Shaping an antibody Fv against a YdhG-like domain

The site on this bacterial YdhG-like domain-containing protein is mostly loop, with acidic and basic side chains scattered among small patches of proline, leucine and valine. An antibody has to cover the nonpolar patches while finding partners for the charges and backbone groups it takes out of water.

The target sequence: MTPPPPITDPGVAAVFQAYPEPLRERLLALRTLVYEAAPSPLTESLKWGQPAWRRTDGRGTTVRLDALKGVDGGHALYVHCQTSLVDTFRGLYGDQLRFEGDRAILLSLDQPAPREALAHCIGLALSYRT

The starting Fv: VH: QVQLVQSGAEVKKPGASVKVSCKASGYTSTDGATHWVRQAPGQGLEWMGRILFYIDYSKYAPRLQDRVTMTRDTSTSTVYMELSSLRSEDTAVYYCARRVNRSSYYWGQGTTVTVSS VL: DVVMTQSPLSLPVTLGQPASISCKSSQSFPAKYNFRSLNWFQQRPGQSPRRLIYEISNRDSGVPDRFSGSGSGTDFTLKISRVEAEDVGVYYCMQSLHYPRTFGQGTRLEIK

This is the structural model for those sequences.
């Protein structure tokens, strides 16, 4: 498959460099998955200090990734909380994925990343109507 | 039926090492973490560390970090815990444990390690 | 290390009566991290431990509904609504949020 673009935003690069291994490797793999699931080119930036992606054409919603502070091996994929996205994810993957409120898919290093489910959720977020 | 089957009891002298195995049987691996927990006679449970199966990564309790090593053999679905420089206070039952899925968590039968001069 | 403190350490209970075990942590567990916070284990005499409760309040598969977990912050509770003879054993809480993972010292449940 096509490799993701290199990280060119210095703030995003610094955030990824600060993650401890093997969490950094995991979050970089999820970044690759964000690009694989994208329906169109993405703009990469920081939002609230977190790596974030949105379609360059301004459509869809923003996806973010970060480590969970104070949680051993914890990390999350975030979506816009004022959407129906997490409700949709619960309907599709409630037996497989863990969620926080209307804004997050919660993940752990204790299990392999559930790539197919995550790619589908990312694609839905990046294609979210409006 | 899922089982975690551990190697048999060991008697060791101070300064020796012990290597305990833990093999999963009766299910397809979830590749999740395997934890090692020990219990000294009449005492509670002490977490020793964990090893991830899907990548070769281990994390140990800080008090044991200099003496414990955990490894895996993907071809046999087996994890190992090795404790070196044994002392009498290392006498315990050693358990492996792992989550098979969100609502299923299994423990091995335990391996008694006795350290005496 | 996060210290988990159980009370009582010894719990004699009459068959059919409720039982309650407390577990207090030395650090608060923020509500948003409850998914990786607190577990309860049972160890019957001469047996390996068995998980009863995960993520504070979810029963593991095959665990009877007389067992329930609750709590937040620093204070967590395991309840048995009606104690049966098979419930004899030692109960441990364990926090799984912070490194290293740590157990409470155990509560011995006995039939009086």
């Amino acid at each position: 498959m096509t490799p993701p673009p290199p990280i060119t935003d210095p703030g995003v690069a610094a955030v990824f460099q600060a993650y401890p291994e093997p969490l950094r490797e995991r979050l970089l793999a999820l970044r690759t998955l964000v690009y694989e699931a994208a329906p169109s080119p993405l703009t990469e930036s920081l939002k609230w200090g977190q790596p974030a992606w949105r379609r360059t054409d301004g459509r869809g919603t923003t996806v973010r990734l970060d480590a969970l502070k104070g949680v051993d091996g914890g990390h999350a994929l975030y979506v816009h909380c004022q959407t129906s996205l997490v409700d949709t994810f619960r309907g599709l993957y409630g037996d497989q994925l863990r969620f926080e409120g209307d804004r997050a898919i919660l993940l752990s290093l204790d299990q392999p990343a559930p790539r197919e489910a995550l790619a589908h959720c990312i694609g839905l977020a990046l294609s979210y109507r409006t | 039926q899922v089982q975690l089957v551990q190697s048999g009891a060991e008697v060791k002298k101070p300064g020796a090492s012990v290597k305990v195995s833990c093999k999963a049987s009766g299910y397809t691996s979830t590749d999740g973490a395997t934890h090692w927990v020990r219990q000294a006679p009449g005492q509670g449970l002490e977490w020793m560390g964990r090893i991830l199966f899907y990548i070769d990564y281990s994390k140990y309790a800080p008090r044991l970090q200099d003496r414990v090593t955990m490894t895996r053999d993907t071809s046999t679905s087996t994890v190992y815990m090795e404790l070196s420089s044994l002392r009498s206070e290392d006498t315990a039952v050693y358990y492996c444990a792992r989550r098979v899925n969100r609502s299923s968590y299994y423990w091995g039968q335990g391996t008694t390690v006795t350290v005496s001069s | 290390d996060v210290v988990m403190t159980q009370s009582p350490l010894s719990l004699p209970v009459t068959l059919g009566q409720p039982a309650s075990i407390s577990c207090k942590s030395s650090q608060s567990f923020p509500a948003k991290y409850n998914f990786r916070s607190l577990n309860w284990f049972q160890q019957r005499p001469g047996q390996s431990p068995r998980r009863l409760i995960y993520e504070i309040s979810n029963r593991d598969s095959g665990v009877p509904d007389r067992f329930s977990g609750s709590g937040s912050g620093t204070d967590f509770t395991l309840k048995i609504s009606r104690v049966e003879a098979e419930d004899v054993g030692v109960y441990y809480c364990m926090q799984s949020l912070h490194y290293p993972r740590t157990f409470g010292q155990g509560t011995r449940l006995e039939i009086k």

All structures and binding effects here are computed, and none is measured. Numbering is sequential along each chain. Antibody residues are labelled heavy or light, and unlabelled ones belong to the target. Each round is compared with the parent sequence, the best design up to that point.

In round one, what heavy I55->Y does, basically, is cut predicted binding sharply. The isoleucine, in CDR-H2, rests against target P22, and the tyrosine variant has no reliably modelled binding mode. The larger ring may not fit these surroundings, but there are no trustworthy contacts to check that against.

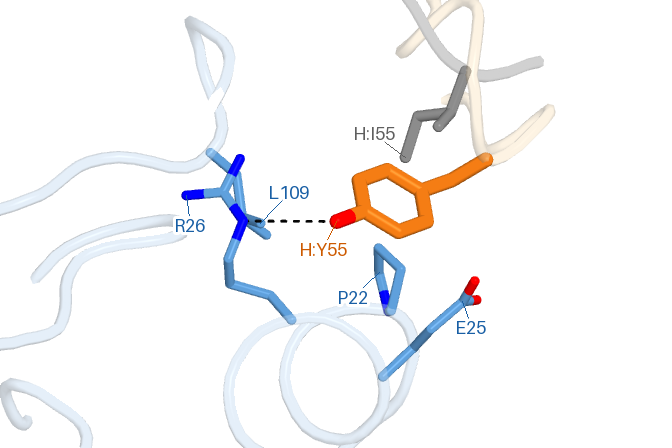
Heavy I55->Y beside target P22, E25, R26 and L109, with the old side chain gray, the new one orange and target residues blue. Only one of the repeated predictions is pictured each time, with dashes for its possible hydrogen bonds; the discussion ignores those that don't recur across predictions.

For heavy Y57->R with light R36->H, in round two, the computed outlook is strongly negative. In the parent sequence the tyrosine lies on target P22 and the arginine hydrogen-bonds to the backbone of D72. The variant cannot be placed with confidence, and either substitution could be responsible.

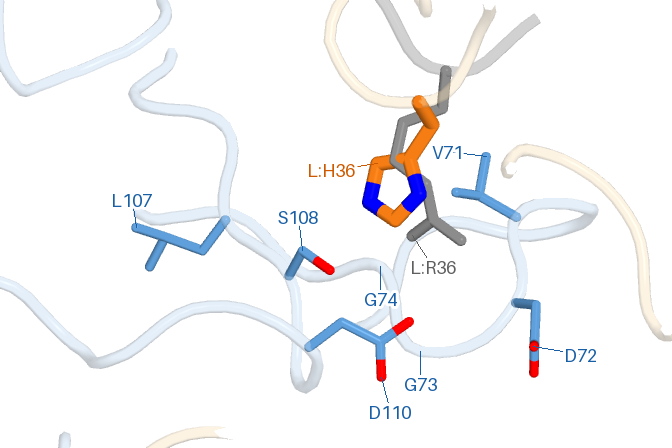
Light R36->H near target V71, D72, S108 and D110.

Round three pairs heavy A33->L with light Y99->F, which is predicted to be very unfavorable. The alanine sits against target D110, hydrogen-bonded backbone to backbone, while the tyrosine leans on D72. No dependable complex emerges. I suspect so close a backbone approach leaves little room for leucine, though the missing hydroxyl may matter too.

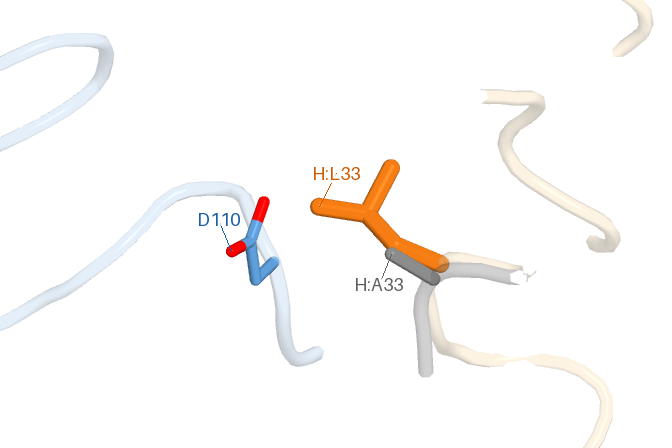
Heavy A33->L beside target D110, with the variant laid onto the earlier design's pose.

In round four, light E55->Q with light R101->K models as far weaker than the parent sequence. The glutamate forms a salt bridge with target R98, and the arginine with D110. Conservative as they look, the substitutions remove one charge and reshape the other, but the resulting pose is too uncertain to say which matters.

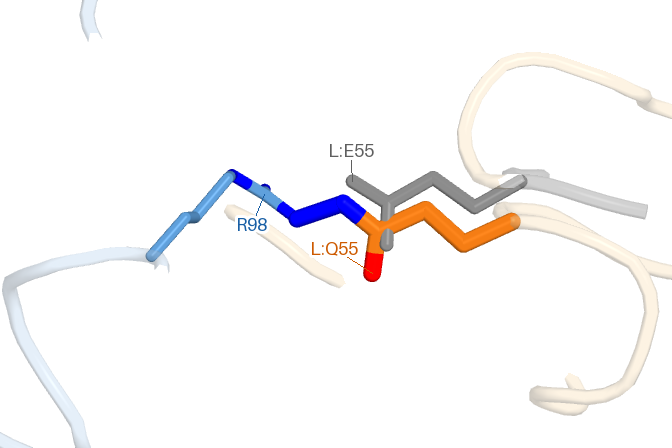
Light E55->Q beside target R98.

Round five combines heavy L52->W, heavy I55->Y and heavy R102->I, and predicted binding is far higher than for the parent sequence. All three are carried forward. The tryptophan keeps the leucine's contact with target L109, hydrogen-bonds to its backbone and reaches P22. The tyrosine extends from P22 onto helical E25 and R26, hydrogen-bonding to the latter. The isoleucine lies along Q96, L97 and R98, where the arginine had put a positive charge next to R98, so repulsion is probably relieved.

Elsewhere, heavy D31 gains a salt bridge to R26 and a hydrogen bond to the A113 backbone, while heavy R50 loses its bridge to D110 and heavy Y54 its hydrogen bonds. No single substitution can take the credit, but the tyrosine that fails alone in round one is accommodated in this company.

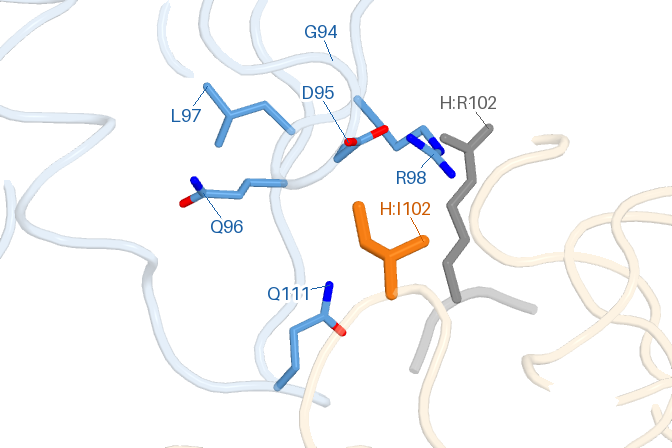
Heavy R102->I near target Q96, L97, R98 and Q111.

What heavy R99->H does in round six is boost predicted binding, and it joins the parent sequence. The arginine, in CDR-H3, contacts target Q111, whereas the histidine contacts both D110 and Q111. A compact ring seems to fit this loop better than a long, flexible chain.

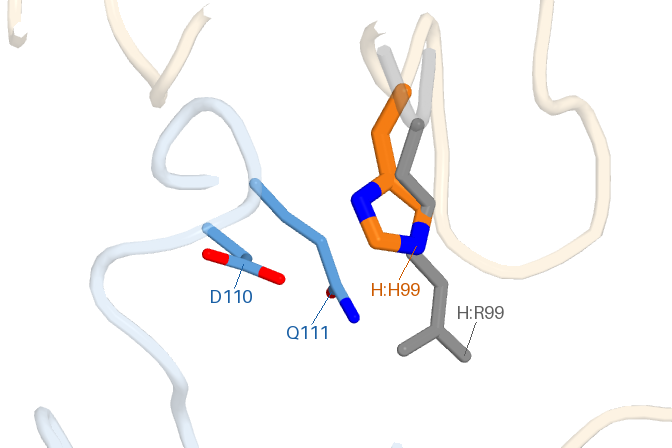
Heavy R99->H beside target D110 and Q111.

For heavy Y55->R with light Y33->R, in round seven, the modelled outlook is negative. Heavy R55 only grazes target E25, giving up the ring's hold on P22 and R26. Light R33 leaves L68 and V71 for a salt bridge with E100. This and new polar contacts elsewhere apparently do not repay the lost aromatic packing.

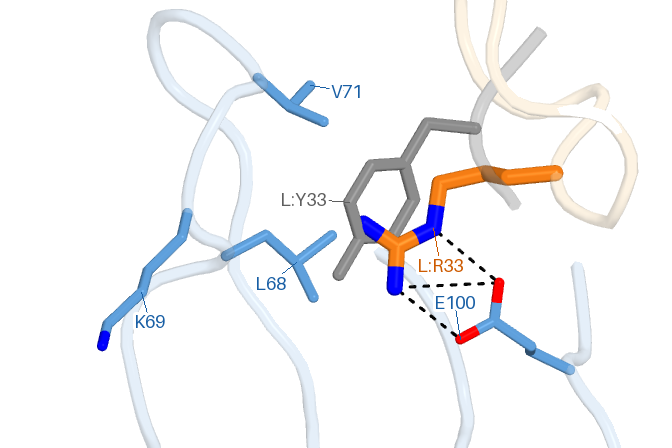
Light Y33->R among target L68, K69, V71 and E100.

Round eight brings heavy D31->Y, heavy I102->P and light R101->N, together computed to be very unfavorable. They remove the charges that pair with target R26 and D110, along with the isoleucine resting on R98 and Q111. Proline may also distort CDR-H3, but without a credible pose the cause stays open.

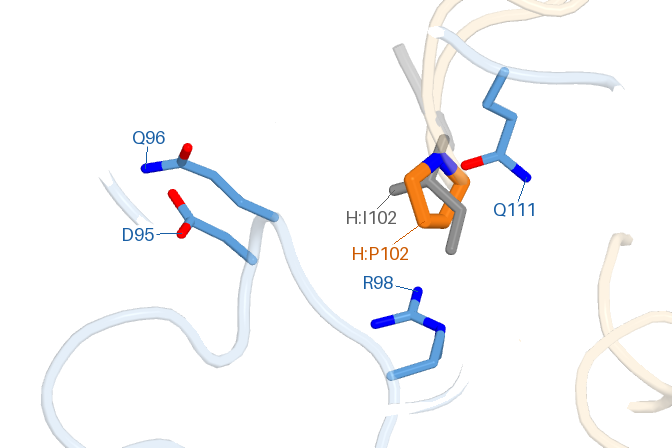
Heavy I102->P near target D95, Q96, R98 and Q111.

In round nine, light H98->Y is predicted to be about equivalent to the parent sequence, which is retained. Either ring merely brushes target G70 and D72, so this side chain probably contributes little.

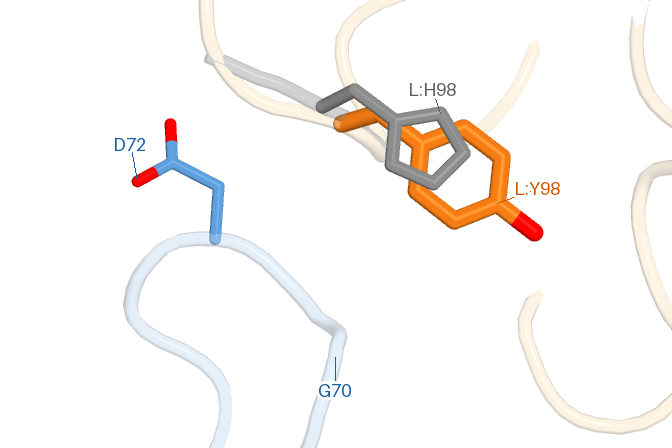
Light H98->Y beside target G70 and D72.

With heavy A33->R, in round ten, expected binding is far lower than for the parent sequence. The alanine makes the backbone hydrogen bond to target D110, and the arginine variant finds no convincing pose. A positive charge near an aspartate sounds attractive, but this lone substitution suggests that space matters more here.

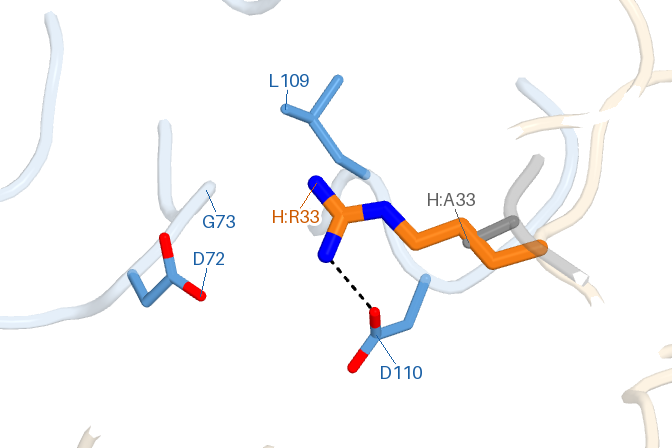
Heavy A33->R near target D72, G73, L109 and D110.

What light R101->Y does in round eleven is leave predicted binding about where it was, and the arginine stays. The salt bridge to target D110 gives way to hydrogen bonds and packing with D72 and D110, while heavy H99 slips off D110. A neutral donor with enough reach can apparently stand in for the charge.

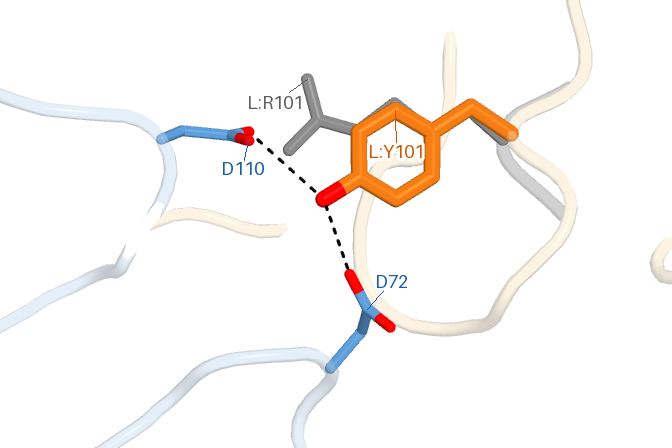
Light R101->Y beside target D72 and D110.

For heavy A33->V with heavy I102->W, in round twelve, the computed outlook is strongly negative. Valine touches target D110 but lacks alanine's backbone hydrogen bond, and heavy H35 loses its bond to D110 as well. Tryptophan keeps R98 and Q111 and adds a hydrogen bond to the Q96 backbone. Crowding by valine would fit the leucine and arginine results at that position, though the tryptophan is not cleared.

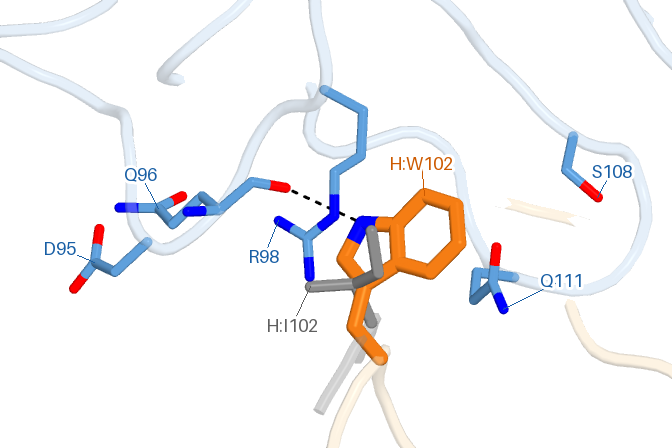
Heavy I102->W near target D95, Q96, R98 and Q111.

Round thirteen pairs heavy S103->K with light R36->T, which is predicted to be favorable, and both enter the parent sequence. The serine has no steady partner, whereas lysine reaches target D95. Their opposite charges may help, although the modelled contact is packing and not a salt bridge. Threonine gives up the arginine's hydrogen bond to S108, its partner by this stage, and only skims V71 and S108. The two effects cannot be separated.

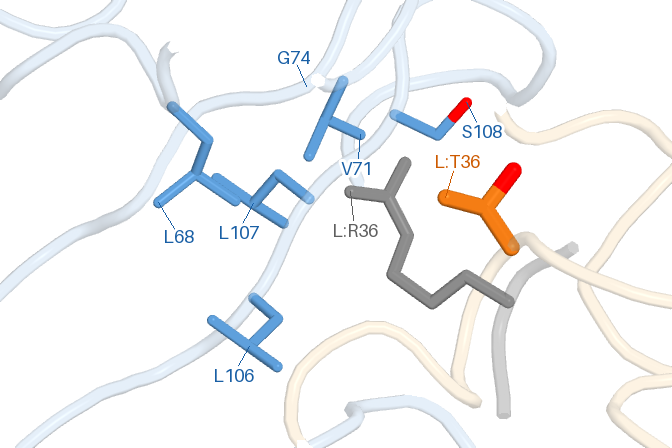
Light R36->T near target V71, L106, L107 and S108.

In round fourteen, heavy R50->H with heavy V100->I models as weaker than the parent sequence. Histidine loses the arginine's salt bridge to target D72 and hardly reaches D110. The links from light R101 to D72 and heavy H35 to D110 also go. Valine and isoleucine both scarcely meet P112, so the histidine is the likelier cause.

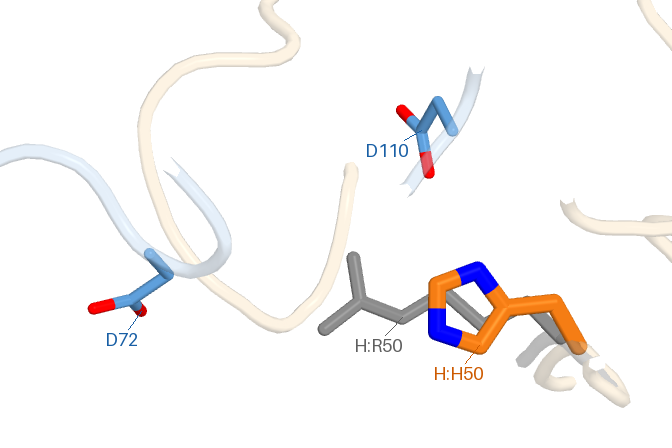
Heavy R50->H beside target D72 and D110.

With heavy G32->M, heavy H99->L and heavy I102->N, in round fifteen, expected binding is far lower than for the parent sequence. Methionine presses on target P112 where glycine only skirts the loop, leucine keeps Q111 but drops D110, and asparagine trades the Q96 to R98 stretch for a hydrogen bond to Q111. Heavy D31, heavy A33 and heavy H35 all lose hydrogen bonds, which suggests that CDR-H1 is displaced.

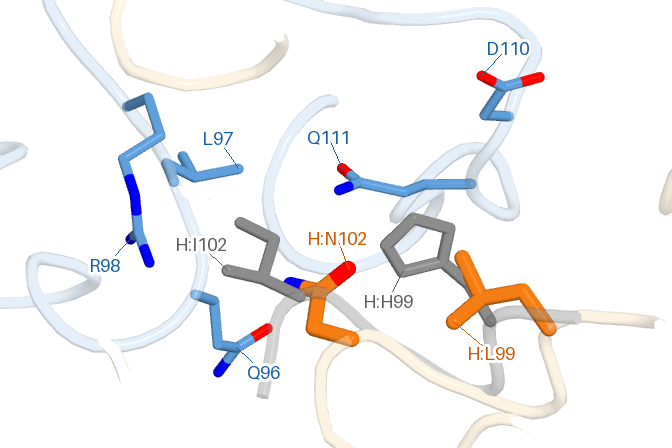
Heavy I102->N and heavy H99->L near target Q96, L97, R98, D110 and Q111.

What light L97->Y does in round sixteen is reduce predicted binding greatly. Tyrosine still contacts target V71 and bonds to the G70 backbone, but the leucine's main-chain hydrogen bond to D72 disappears. Light Y99 and light R101 lose their hold on D72 too, as though the larger ring pushes that loop out of register.

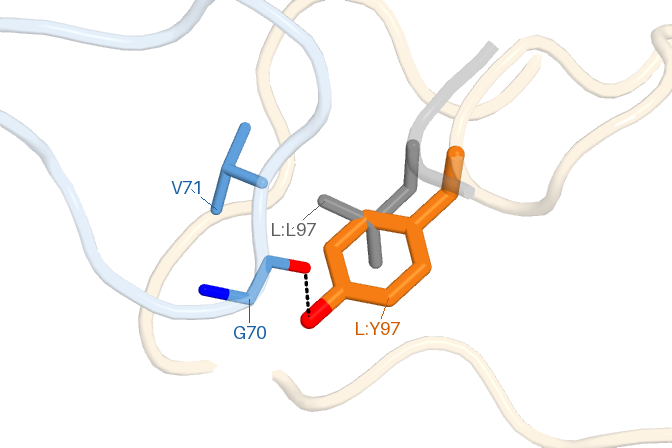
Light L97->Y beside target G70 and V71.

The best design carries heavy L52->W, I55->Y, R99->H, R102->I and S103->K, with light R36->T. It is predicted to bind far better than the start, through a confidently modelled interface.

Its sequence: VH: QVQLVQSGAEVKKPGASVKVSCKASGYTSTDGATHWVRQAPGQGLEWMGRIWFYYDYSKYAPRLQDRVTMTRDTSTSTVYMELSSLRSEDTAVYYCARHVNIKSYYWGQGTTVTVSS VL: DVVMTQSPLSLPVTLGQPASISCKSSQSFPAKYNFTSLNWFQQRPGQSPRRLIYEISNRDSGVPDRFSGSGSGTDFTLKISRVEAEDVGVYYCMQSLHYPRTFGQGTRLEIK

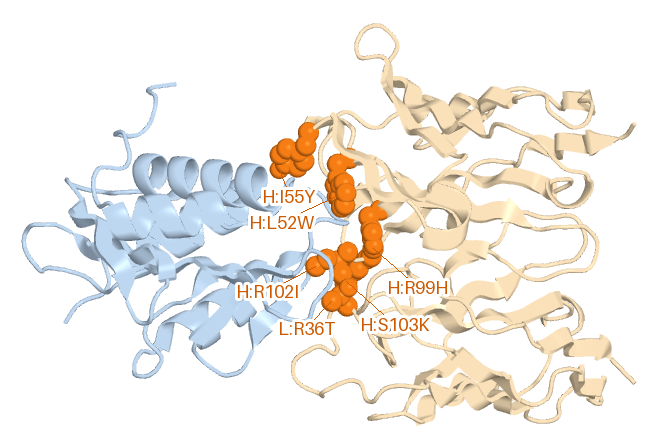
The whole final complex, with the target pale blue, the antibody pale orange and side chains that differ from the start as orange spheres.

The predictions favor a binder organized around target D72 and D110. Heavy A33 and light L97 bond to their backbones, while heavy R50, heavy H35 and light R101 supply charges or hydrogen bonds, with tyrosine about as good at light 101. Histidine suits heavy 99 beside them. Around this center, the models favor aromatics at heavy 52, 55 and 57 over P22 and its neighbors, and at light 33 and 35 over V71, L68 and L106. Acids at heavy 31 and light 55 meet R26 and R98, and the best combination puts isoleucine at heavy 102 and lysine at heavy 103, toward D95.

They argue against enlarging heavy 33 or light 97, exchanging packed aromatics for arginine, and probably placing a positive charge against target R98. New contacts seem to be poor compensation when the backbone bonds to D72 or D110 break, and a residue like heavy Y55 has to be judged together with the substitutions that accompany it.